# A nanobody against an SgcJ/EcaC family oxidoreductase

How can a few antibody loops cover a surface where nonpolar groups lie among charges of both signs? This site on a bacterial SgcJ/EcaC family oxidoreductase offers tryptophans and small aliphatic residues alongside arginines and glutamates. A binder must bury the former while leaving the latter with polar partners or water. All structures and binding effects described here come from computation, not from experiment.

Target sequence: MTQDAPAREEDVRRIKEMFTELEAAATAHDAVALNGRFTADVTFTVADGRRFDGWEQIHAHHEERLEHHAEGFRTWFEIDAMAFPTPDVAVVSARQLWSAPHGEGVNTGTWVLTRKNGAWWFCAVQNTGVTAGQVY

Starting nanobody: DVQLVESGGGVVQPGGSLRLSCVASGYTLGIAWMGWYRQAPGKEREKVAHIFWHGSTDYADSAKGRFTISRDESKNTVYLQMNSLRPEDTAAYYCRAYNASTSKNYWGQGTLVTVSS

Numbering runs sequentially along each chain and follows no antibody scheme. Initially, the nanobody's CDR1 and CDR2 loops rest on target V32, G36, T39, A40, W55 and W121, while CDR3 reaches target R14, E17, E21 and R37. Each candidate makes one substitution in the current lead, the best design so far, and is compared with it.

## W53Y

Binder W53, in CDR2, lies against target T39 and W121. With tyrosine here, computed binding goes up, and the candidate becomes the current lead. The smaller ring keeps W121 and gives up T39. Elsewhere, binder Y98 settles against target R37 and binder S101 hydrogen-bonds to the backbone of target N117, so tyrosine may let the loops seat better.

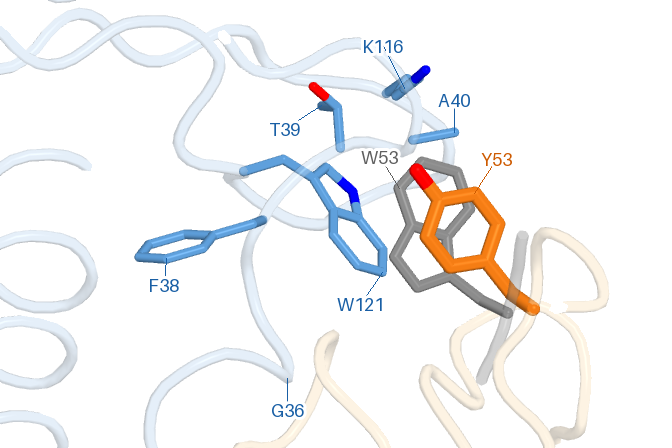
W53Y near target T39, A40 and W121, with the old side chain in gray, the new one in orange and target residues in blue. In every panel, a dashed line is a polar contact in that particular model; the text follows the consensus of the predictions, so the two can differ.

## T102I

In CDR3, binder T102 only grazes target R14. Isoleucine brings a predicted loss and is set aside. It makes no more contact than threonine, and binder S101 loses its bond to target N117. A larger nonpolar group probably has little to gain at this polar edge.

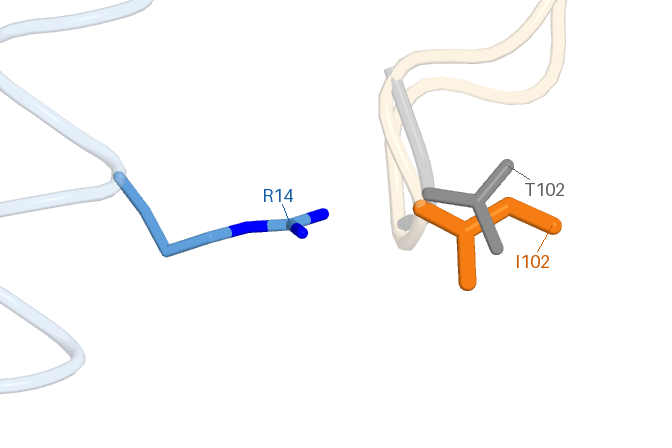
T102I beside target R14.

## Y98H

Binder Y98, also in CDR3, hydrogen-bonds to target E21 and R37 and leans on R37. The histidine candidate scores above the current lead and replaces it. H98 hardly reaches either residue, and the bond from binder S101 to target N117 disappears, while binder W33 gains contact with target G36. The shorter side chain may allow a better fit elsewhere, though the contacts alone do not explain the gain.

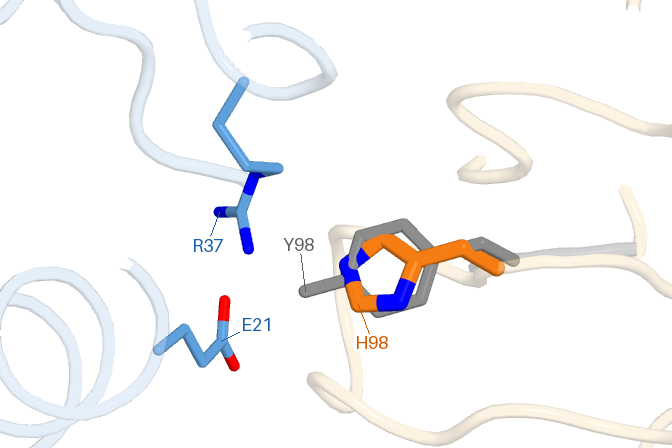
Y98H with target E21 and R37.

## L29S

Binder L29, in CDR1, has no lasting contact with the target. Serine leaves computed binding about level and is not kept. It makes no steady contact either, which suggests that this position matters little to the interface.

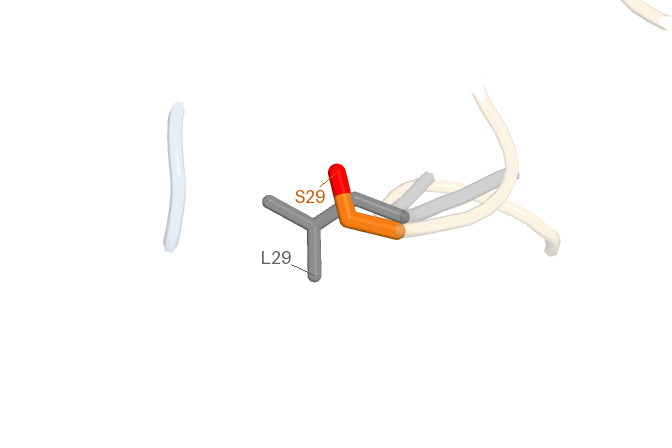
L29S, with no target residue near enough to draw.

## S101D

Binder S101, in CDR3, hydrogen-bonds through its backbone to target R14. Aspartate is predicted to diminish binding sharply and is dropped. The candidate has no reliably modelled pose, so its contacts are unknown. An acid near arginine might look attractive, but a carboxylate could be hard to fit or hydrate so close to the target surface.

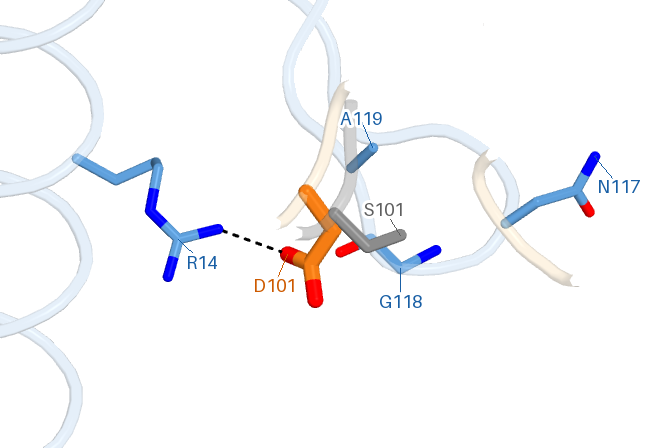
S101D among target R14, N117, G118 and A119.

## S103E

Further along CDR3, binder S103 now hydrogen-bonds to target E21. Glutamate causes a large predicted loss, and serine stays. Again the complex cannot be placed with confidence. Repulsion is a plausible cause, since a hydroxyl that can donate to E21 gives way to a longer group bearing the same charge as E21.

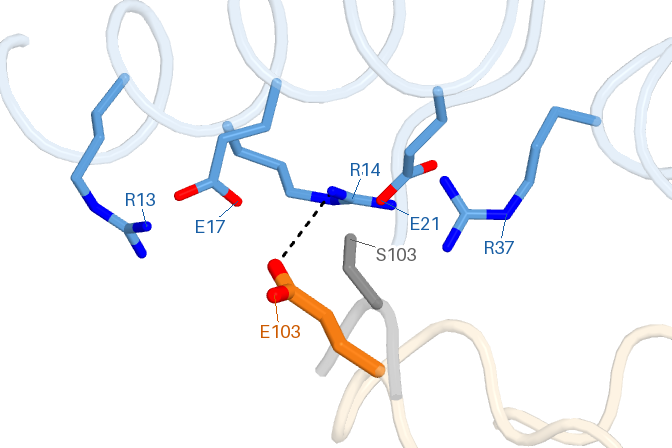
S103E near target R14, E17, E21 and R37.

## Y27V

Binder Y27, in CDR1, forms no persistent target contact. The valine candidate scores roughly even with the current lead, which stands. Valine also stays out of steady contact, so the ring appears dispensable for recognition.

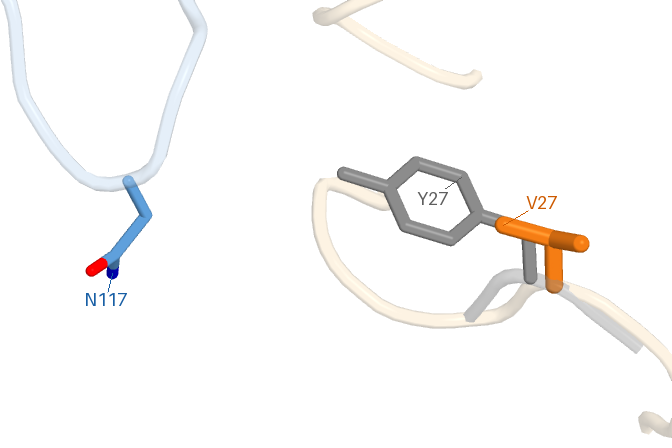
Y27V with target N117.

## N99D

Binder N99 lies in CDR3 without a regular partner on the target. Aspartate is predicted to boost binding and is carried forward. D99 has no such partner either, so contacts do not account for the result. Longer-range attraction to the target's arginines or a change in loop shape is possible.

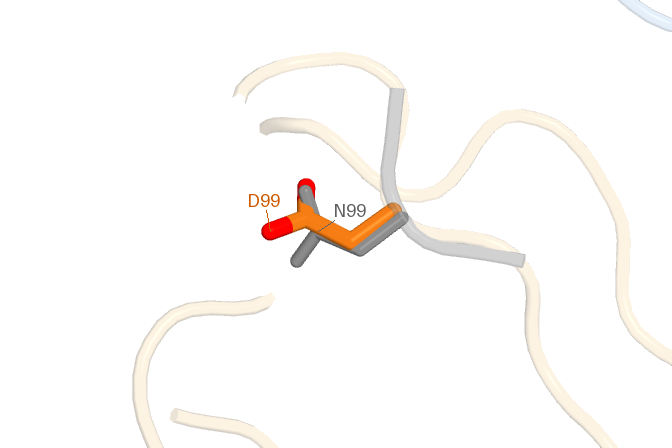
N99D, with no target residue within drawing range.

## D58N

Binder D58, in CDR2, hydrogen-bonds to target H59 and sits near the like charge of target E63. Asparagine makes no appreciable difference to computed binding, so aspartate remains. The amide keeps the hydrogen bond, rests against H59 and removes the charge. The apparent repulsion therefore seems to cost little.

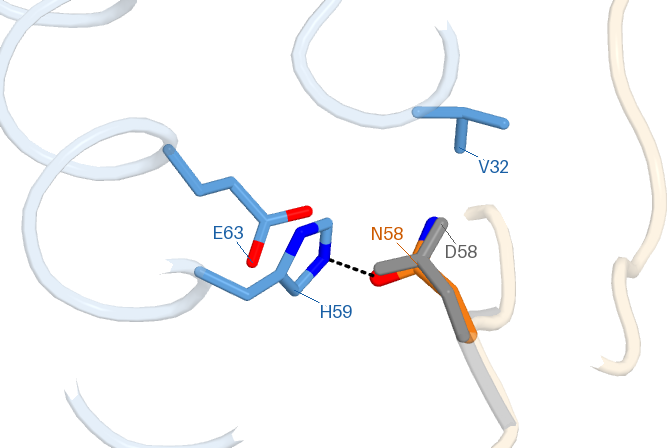
D58N near target V32, H59 and E63.

## A100G

In CDR3, binder A100 nestles against target R37 and W121, and its backbone hydrogen-bonds to R37. Computed binding goes down with glycine, and alanine is retained. The backbone bond survives, but both packing contacts vanish, as does a bond from binder S103 to R37. The methyl group probably fills a small space and steadies the loop.

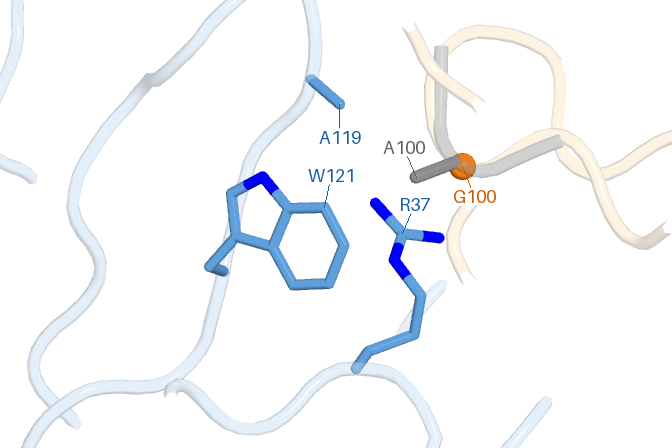
A100G with target R37, A119 and W121.

## H54M

Binder H54, in CDR2, sits against target A40 and W55. The methionine candidate scores far below the current lead and is discarded. No dependable pose emerges. A flexible thioether may be a poor replacement for a flat, polar ring beside tryptophan.

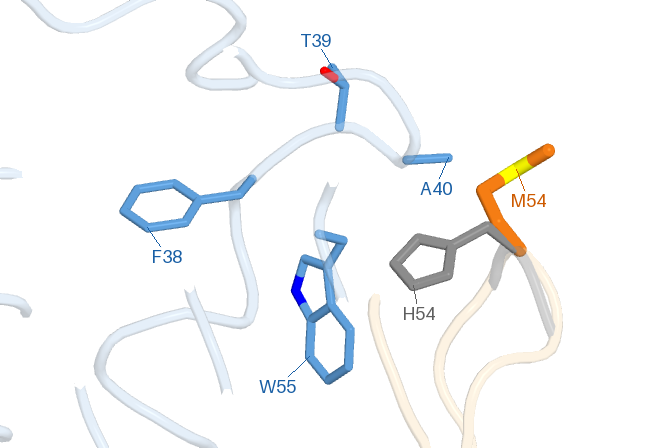
H54M laid onto the earlier design's pose, near target T39, A40 and W55.

## F52Y

Binder F52, in CDR2, covers target V32, G36 and W55. With tyrosine, the nanobody is predicted to bind more weakly, so phenylalanine stays. The ring touches the same residues, but its hydroxyl gains no hydrogen bond to the target. Burying an unpaired polar group in this nonpolar patch is a likely cost.

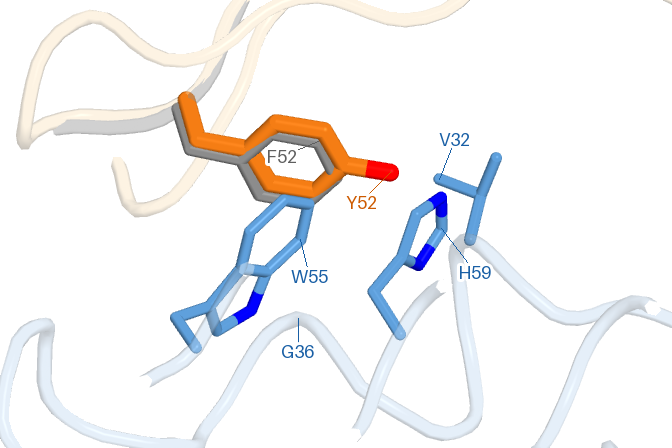
F52Y with target V32, G36, W55 and H59.

## T102S

Binder T102 still makes only glancing contact with target R14. Serine leaves predicted binding essentially unchanged and is not adopted. S102 gains a backbone hydrogen bond to R14, without evident benefit. Together with T102I, this suggests that small hydroxyl-bearing residues suit the position better than a larger hydrophobic one.

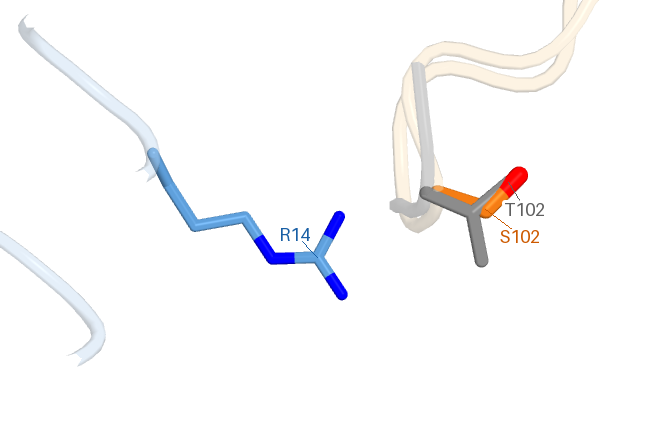
T102S next to target R14.

## Y53W

In the current lead, binder Y53 rests on target W121 and now also hydrogen-bonds to the backbone of target A40. Restoring tryptophan gives a predicted loss, and tyrosine is kept. The indole regains target T39 and keeps W121, but the A40 bond goes, along with the bond from binder S103 to target R37. Tyrosine's shape and hydroxyl appear to be worth more than the extra surface.

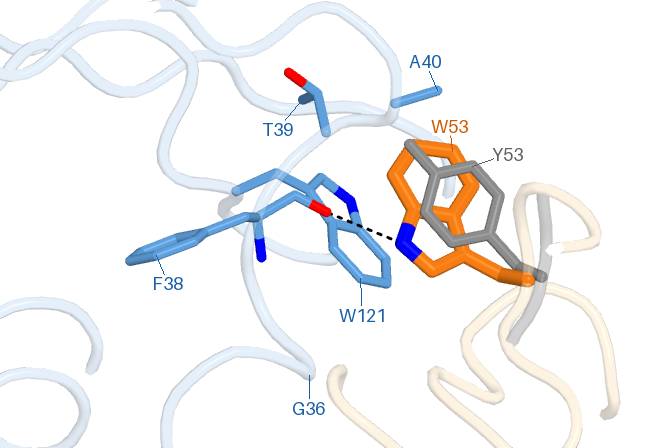
Y53W near target T39, A40 and W121.

## Y53R

Arginine next replaces binder Y53, the partner of target A40 and W121. Computed binding goes down steeply, and the current lead holds. The pose is too uncertain to read. Although arginine can donate hydrogen bonds and stack on tryptophan, its charge and flexibility may be unsuited to this spot.

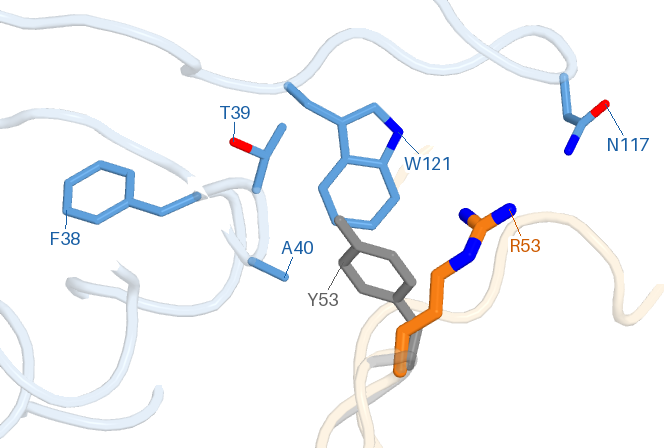
Y53R among target T39, A40, N117 and W121.

## Y53L

Leucine takes the place of the same tyrosine, with its A40 bond and W121 packing. The predicted loss is large, and the substitution is rejected. L53 still touches target W121 but cannot hydrogen-bond through its side chain. Across the variants here, an aromatic ring seems to matter most, with tyrosine's hydroxyl a likely further advantage.

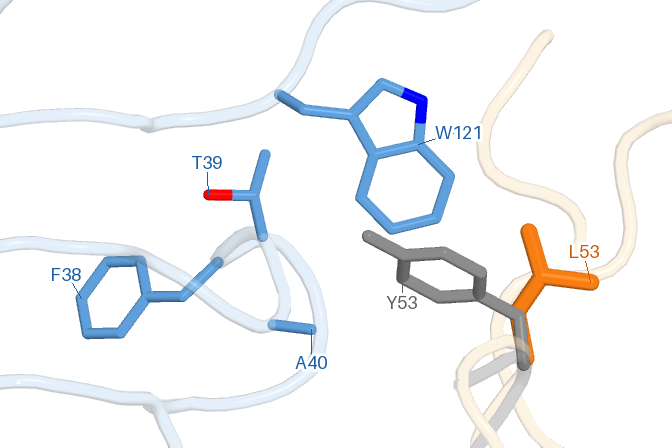
Y53L with target T39, A40 and W121.

## W33Y

Binder W33, in CDR1, lies over target V32 and G36. Tyrosine yields a predicted gain, making this candidate the current lead. Y33 keeps both contacts, while binder S103 loses its bond to target R37. A smaller ring may fit this surface more comfortably, but the contacts give no clear explanation.

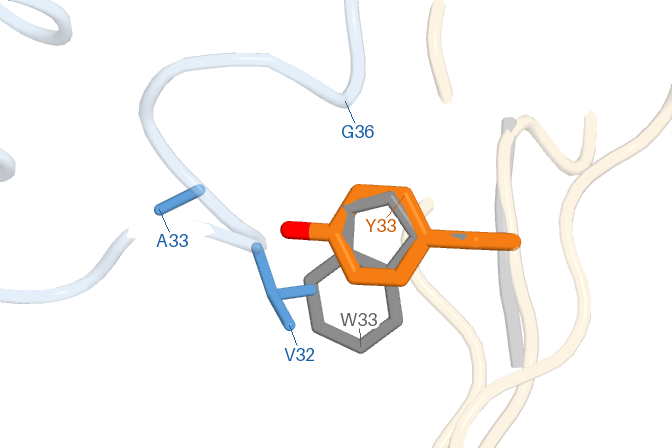
W33Y against target V32, A33 and G36.

## The resulting design

The best design carries W33Y+W53Y+Y98H+N99D. It is predicted to bind far more tightly than the starting nanobody, and its interface is modelled with confidence.

Final nanobody: DVQLVESGGGVVQPGGSLRLSCVASGYTLGIAYMGWYRQAPGKEREKVAHIFYHGSTDYADSAKGRFTISRDESKNTVYLQMNSLRPEDTAAYYCRAHDASTSKNYWGQGTLVTVSS

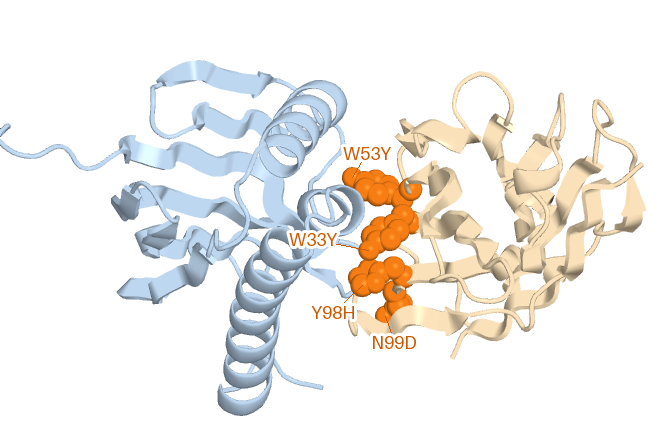
The final complex, with the target in pale blue, the binder in pale orange and the side chains that differ from the start as orange spheres.

## What this target asks of a binder

The predictions favor an interface built on rings of the appropriate size. Binder Y33 and F52 cover target V32 and G36, with F52 also reaching W55, and H54 lies against target A40 and W55. Binder Y53 combines packing on target W121 with a hydrogen bond to the A40 backbone. Around these, binder A32 touches target W121, H50 touches V32, and S56 and D58 hydrogen-bond to E56 and H59, respectively.

In CDR3, the predictions favor small residues at the contact points: alanine at 100 against target W121, and serines at 101 and 103 to maintain backbone and side-chain bonding around target R14 and E21. Histidine at 98 and aspartate at 99 are preferred despite making little or no direct contact. Binder positions 27, 29 and 58 tolerate the substitutions tried, and 102 accepts serine or threonine.

The modelled results argue most strongly against acids at 101 or 103, methionine at 54, and leucine or arginine at 53. They also disfavor an added hydroxyl at 52, glycine at 100, isoleucine at 102, and tryptophan in place of tyrosine at 33 or 53.